The target is a BolA family transcriptional regulator from an unclassified Candidatus Pelagibacter: MNINELILNIEKKLKKEIPAEKIEIRDKTYLHKGHSSHTEGKHHIFLSIKCEELKKMSRIKYTKKIYKILDFEMKNFIHSIVIKLL

The starting design is a 74-residue minibinder: NNSGGVVEIRLEDDEFKVILYIQPDPESGKLKVPVQVESKKGKLYDIFFYAKNLKEIIEELKKVLEEIKEEEAQ

The binder's fourth strand pairs with the target strand carrying Ile81 and Ile83. On one side lie the target's helical residues Arg59, Tyr62, Tyr67 and Met74. On the other, the binder's helix runs past target His79, His44, His32 and Lys28. Nothing here is measured: all structures and effects come from a structure prediction model. Each variant adds binder mutations to the template, the best design so far.

Q: Binder Asp46 forms a salt bridge with target Arg59, while Glu60 in the binder's helix hydrogen-bonds to target His44, His79 and Ser80. What do D46F and E60Y do?

A: The variant is far less likely to bind, by the model. No reliable complex emerges, so contacts cannot explain why, though two aromatic rings may fit poorly at these polar sites.

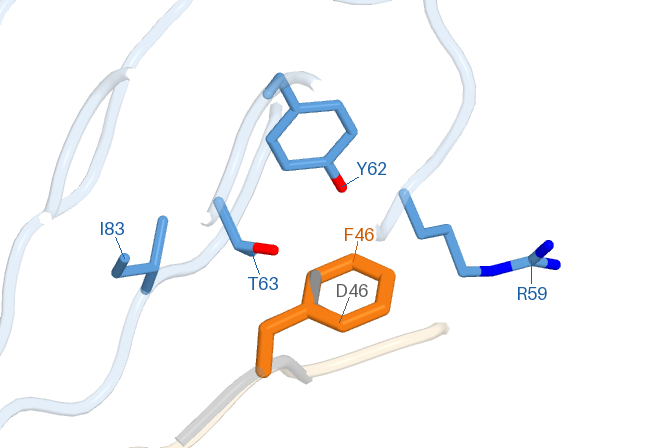
D46F is shown with the old side chain in gray, the new in orange, and target Arg59, Tyr62, Thr63 and Ile83 in blue. Each close-up shows one of several predicted models, with close polar atoms joined by dashes; the text follows the consensus of the predictions, so the two can differ.

Q: Binder Asp46 also hydrogen-bonds to target Tyr62, Phe49 rests against target Ser80, and Glu67 hydrogen-bonds to target His32. How do D46N, F49G and E67Q fare?

A: The predicted effect is strongly negative, again without a trustworthy placement. Losing two charges could matter, as could a flexible glycine in the pairing strand.

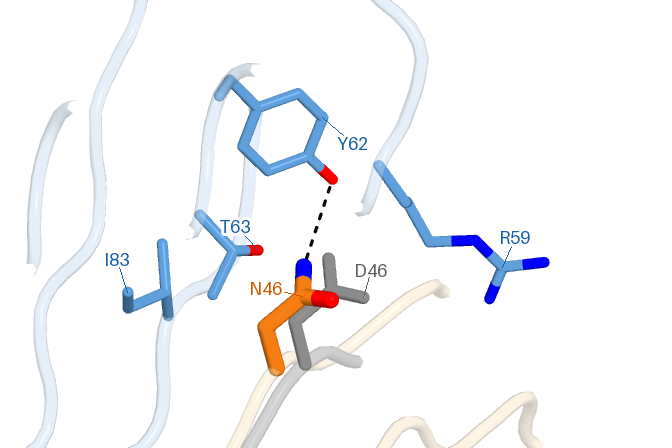
D46N appears beside target Arg59, Tyr62, Thr63 and Ile83.

Q: What if E60D alone shortens the acid that reaches target His44, His79 and Ser80?

A: Binding is more likely, by the model, and this variant becomes the template. Asp60 keeps only the hydrogen bond to target His79. Perhaps the shorter side chain lets the helix sit more comfortably.

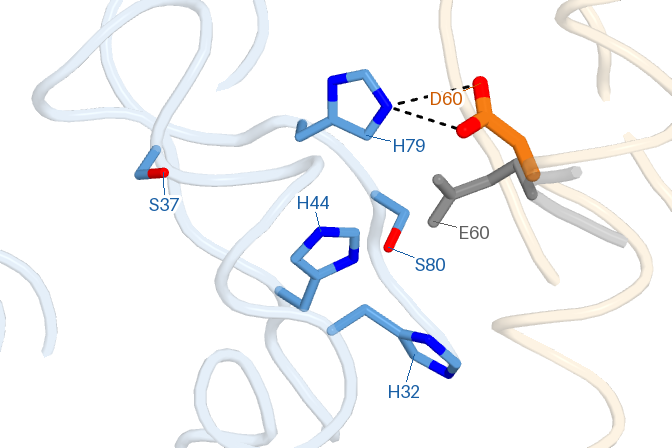
E60D is drawn with target His32, Ser37, His44, His79 and Ser80.

Q: Binder Phe48 lies against target Tyr67 and Met74. In the helix, Glu66 has no steady partner, and Glu71 pairs with target Arg26 and Lys28. What follows from F48Y, E66K and E71R?

A: The predicted effect is large and negative. Tyr48 retains the old contacts and Lys66 makes none, but Arg71 loses the salt bridges and approaches target Lys84. Charge repulsion is a plausible cause, as is a hydroxyl in a greasy site.

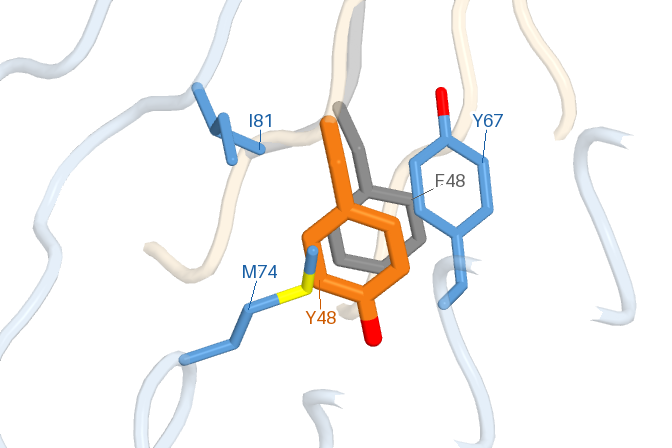
F48Y is shown with target Tyr67, Met74 and Ile81.

Q: Along the binder's helix, Glu59 grazes target His35, Lys63 touches target His32 and His35, and Glu70 engages target Lys28 and Tyr30. What about E59D, K63R and E70D?

A: The prediction is essentially unchanged, and the template stays. Asp59 has no steady contact, Arg63 keeps target His32, and Asp70 just brushes target Leu31. All charges are preserved, which may soften the loss of individual bonds.

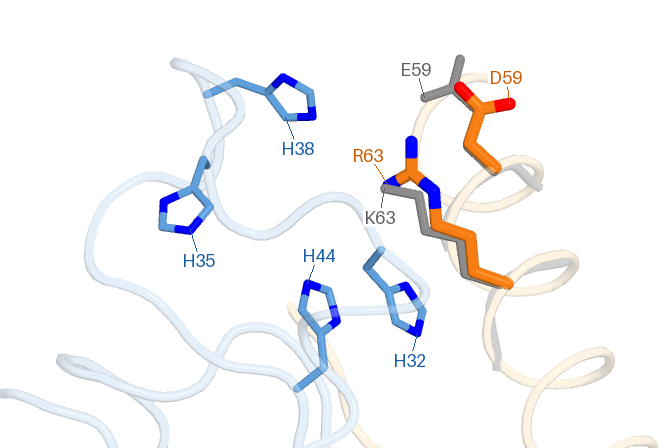
K63R and E59D appear near target His32, His35, His38 and His44.

Q: Phe49, on the binder's pairing strand, rests on target Ser80. What does F49M do?

A: By the model, this variant is less likely to bind. Met49 still touches Ser80, but the binder's helix loses contacts with target Tyr30 and Leu31. The rigid ring may help position that helix.

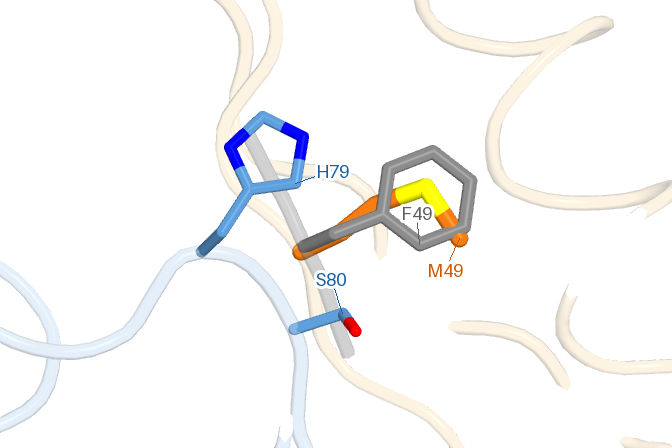
F49M is drawn beside target His79 and Ser80.

Q: How does F48K fare, replacing the ring against target Tyr67 and Met74?

A: Binding becomes far less likely, by the model. Lys48 touches the same residues and keeps the backbone bond to target Ile81. The likely cost is placing a charge among hydrophobic neighbours, partly away from water.

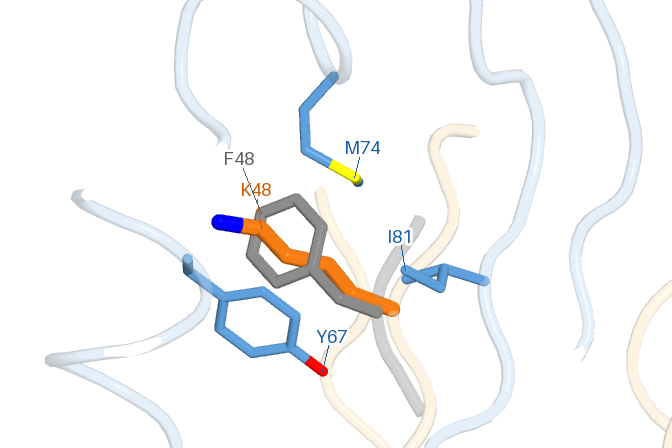
F48K appears with target Tyr67, Met74 and Ile81.

Q: Leu44, early in the binder's pairing strand, leans on target Arg59. What comes of L44D?

A: The predicted effect is neutral, so leucine stays. Asp44 adds a salt bridge to Arg59, but that gain may only repay the cost of taking both charges from water.

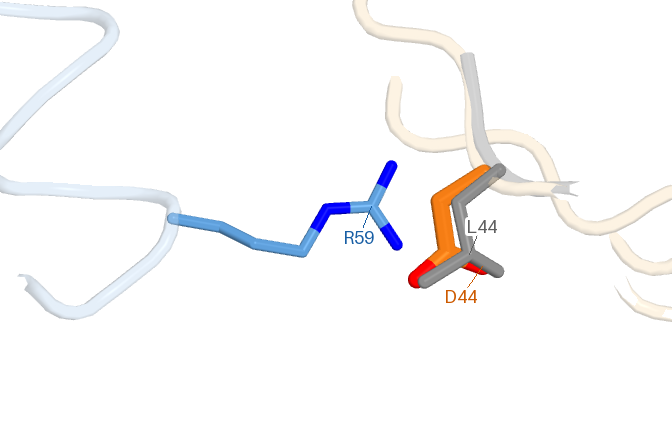
L44D is shown next to target Arg59.

Q: Binder Asp46 holds target Arg59 and Tyr62, Val64 touches target Val82, and the terminal Gln74 skims target Arg26. What do D46A, V64L and Q74E bring?

A: The predicted effect is negative. Ala46 keeps its backbone bond to target Ile83 but loses the polar side-chain bonds, a likely cost. Leu64 meets target His32 and Ser80 instead, which may also matter, and Glu74 has no steady partner.

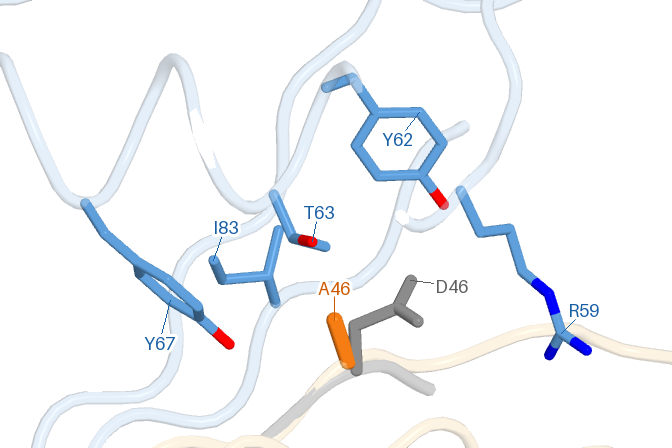
D46A is drawn with target Arg59, Tyr62, Thr63, Tyr67 and Ile83.

Q: Binder Asp14, in a loop, and Val18, in the second strand, make no steady target contact, whereas Val64 meets target Val82. What happens with D14E, V18I and V64A?

A: The predicted effect is positive, and all three mutations enter the template. Glu14 and Ile18 remain off the interface, Ala64 scarcely reaches Val82, and binder Glu67 gains a hydrogen bond to target His44. A smaller residue may let the helix settle, though no variant isolates it.

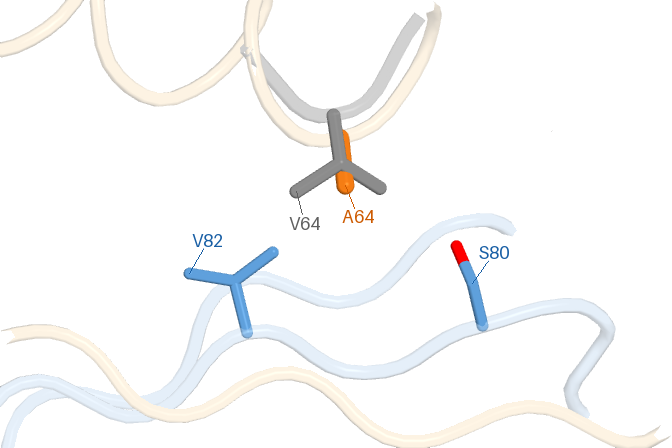
V64A appears beside target Ser80 and Val82.

Q: Binder Tyr45 covers target Phe46, Val82 and Lys84, Phe49 meets target Ser80, and Glu67 bonds to target His32 and His44. How do Y45M, F49W and E67L fare?

A: The model makes this variant far less likely to bind. Met45 loses target Lys84, Trp49 still touches Ser80, and Leu67 cannot hydrogen-bond to the histidines. Those losses or tryptophan's bulk could be responsible.

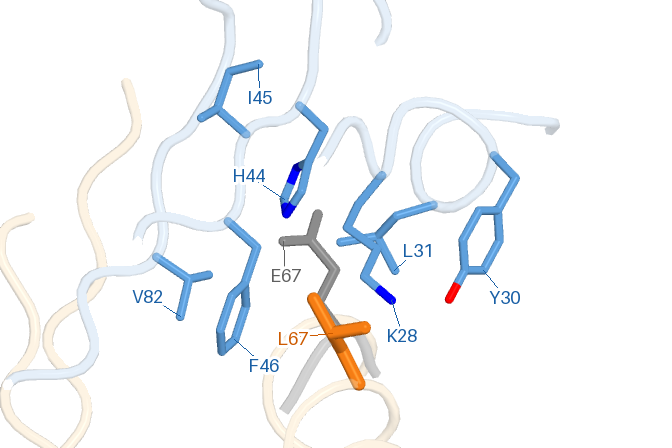
E67L is shown among target residues including Lys28, Leu31, His44 and Phe46.

Q: Tyr21, on the binder's second strand, has no lasting target contact. What does Y21F do?

A: The prediction holds level, and the template is kept. Phe21 also stays clear of the target, so the hydroxyl seems to matter little.

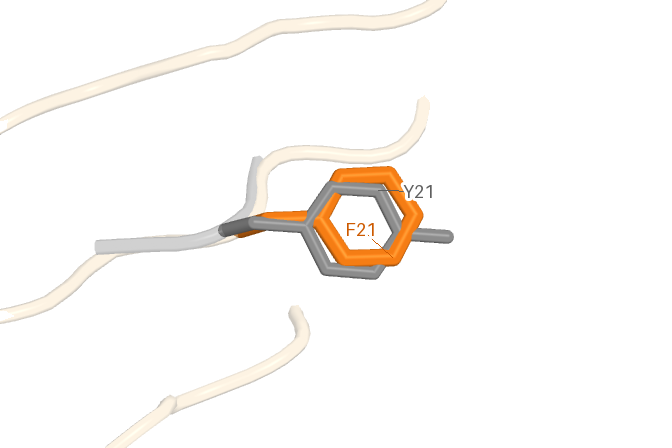
Y21F is shown with no target residue near enough to draw.

Q: Binder Leu44 touches target Arg59, while Glu67 lies against target Lys28 and Leu31 and bonds to the histidines. What results from L44I and E67Y?

A: The predicted effect is negative. Ile44 keeps its contact and Tyr67 still bonds to target His32 and His44, but binder Glu70 loses its bond to target Tyr30. Since position 44 tolerates aspartate, suspicion falls on the bulky, uncharged tyrosine.

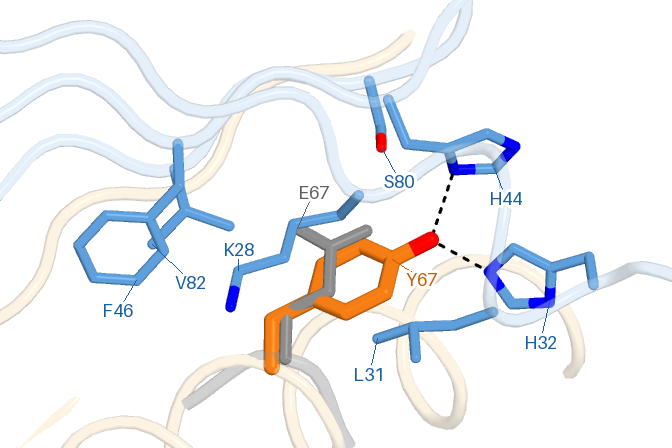
E67Y appears among target residues including Lys28, His32, His44 and Phe46.

Q: Lys32, on the binder's third strand, has no steady target partner, and Phe48 sits against target Tyr67 and Met74. What about K32A with F48L?

A: This variant is more likely to bind, by the model, and becomes the template. Leu48 preserves the contacts, Ala32 makes none, and binder Asp25 gains a salt bridge to target Lys75. Leucine may fit the hydrophobic patch better, or removing a positive charge may help.

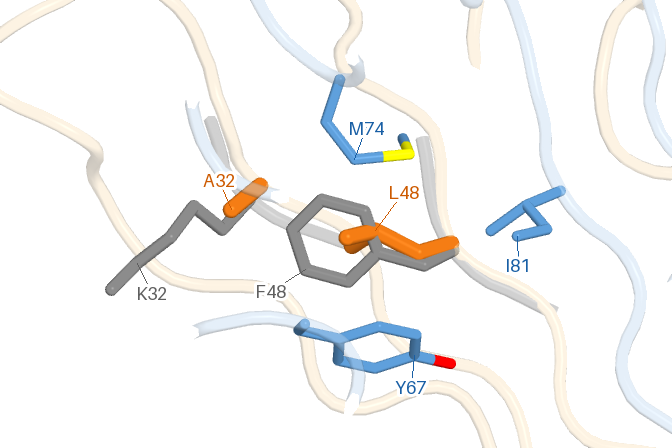
F48L and K32A are drawn with target Tyr67, Met74 and Ile81.

Q: Binder Asp46 and Glu70 form salt bridges with target Arg59 and Lys28, respectively. What do D46M and E70Y do?

A: Binding is less likely, by the model. Met46 lies against target Tyr62 and Ile83, and Tyr70 against target Leu31. Both bridges vanish, as do binder backbone bonds to Arg59, suggesting that Asp46 holds this arginine in place.

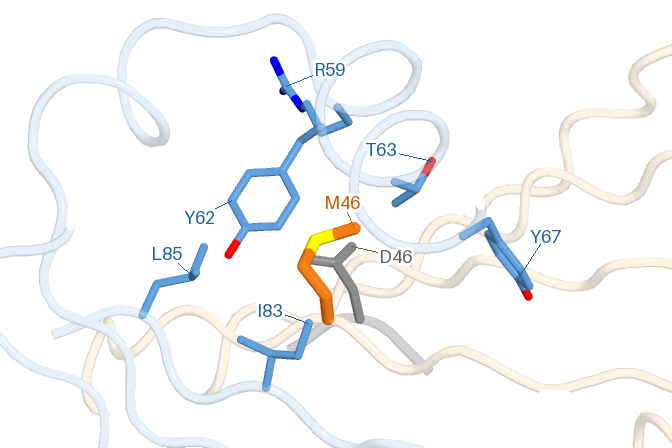
D46M appears among target residues including Arg59, Tyr62, Ile83 and Leu85.

Q: Binder Lys63 stretches across target His32, His35 and His44. What follows from K63A?

A: The predicted effect is negative. Ala63 reaches only His32, so the long side chain probably fills useful space among the histidines.

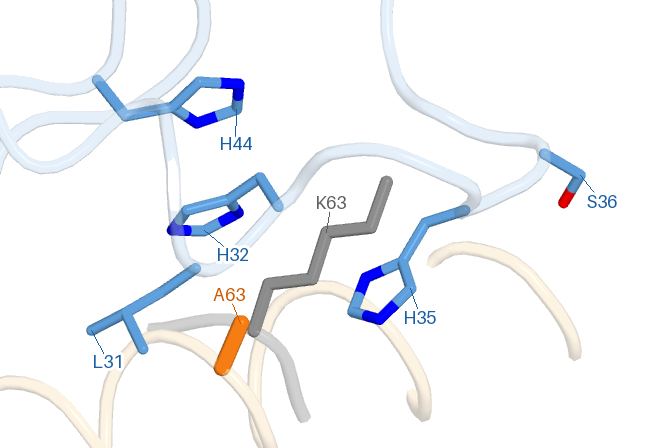
K63A is shown with target Leu31, His32, His35, Ser36 and His44.

Q: Binder Tyr45 spans target Phe46, Val82 and Lys84, and Lys63 lies among the histidines. How do Y45V and K63H fare?

A: By the model, the variant is less likely to bind. Val45 keeps only its backbone bond to target Arg59, while His63 gains hydrogen bonds, including one to target His44. Losing the aromatic cover may outweigh those gains.

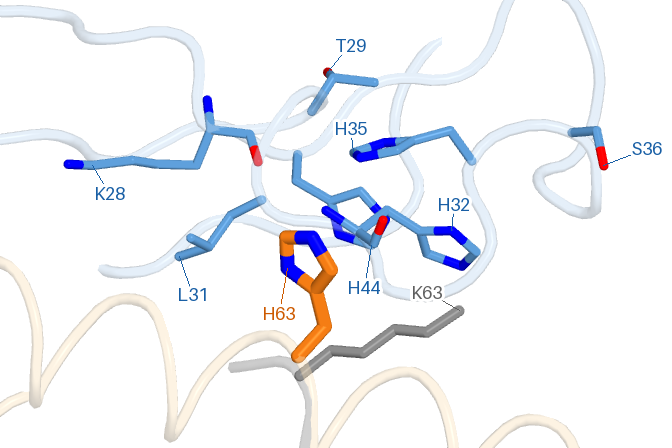
K63H is drawn among target residues including Lys28, Leu31, His32 and His44.

The best design carries D14E, V18I, K32A, F48L, E60D and V64A, and by the model is far more likely to bind than the start: NNSGGVVEIRLEDEEFKIILYIQPDPESGKLAVPVQVESKKGKLYDILFYAKNLKEIIEDLKKALEEIKEEEAQ

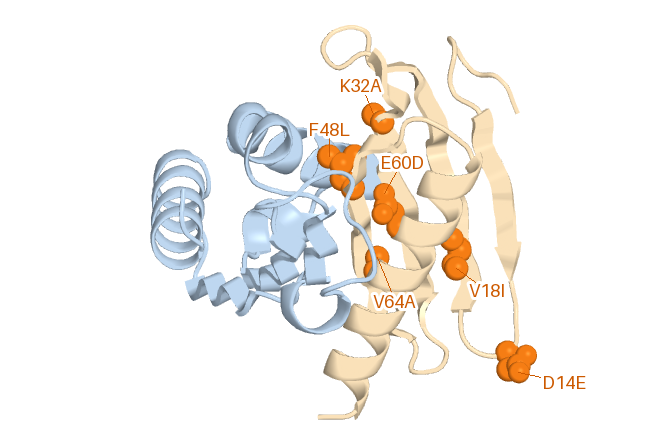
The final complex shows the target in pale blue, the binder in pale orange and the mutated side chains as orange spheres.

The predictions favor a binder strand that pairs with target Ile81 and Ile83 and presents an aromatic ring at 45, an aspartate at 46 for target Arg59 and Tyr62, and a phenylalanine at 49. Position 48 calls for a nonpolar residue such as leucine against target Tyr67 and Met74.

On the binder's helix, they favor a short acid at 60, a long side chain at 63, probably a small one at 64, and glutamates at 67 and 71 facing the target's histidines and basic residues. The evidence for 45, 46, 64, 67 and 71 comes only from combined mutations.

The predictions argue against a positive charge at 48, trimming 63 to alanine and, less certainly, giving up the acids at 46, 67 or 71. An extra salt bridge or hydrogen bond does not by itself improve predicted binding.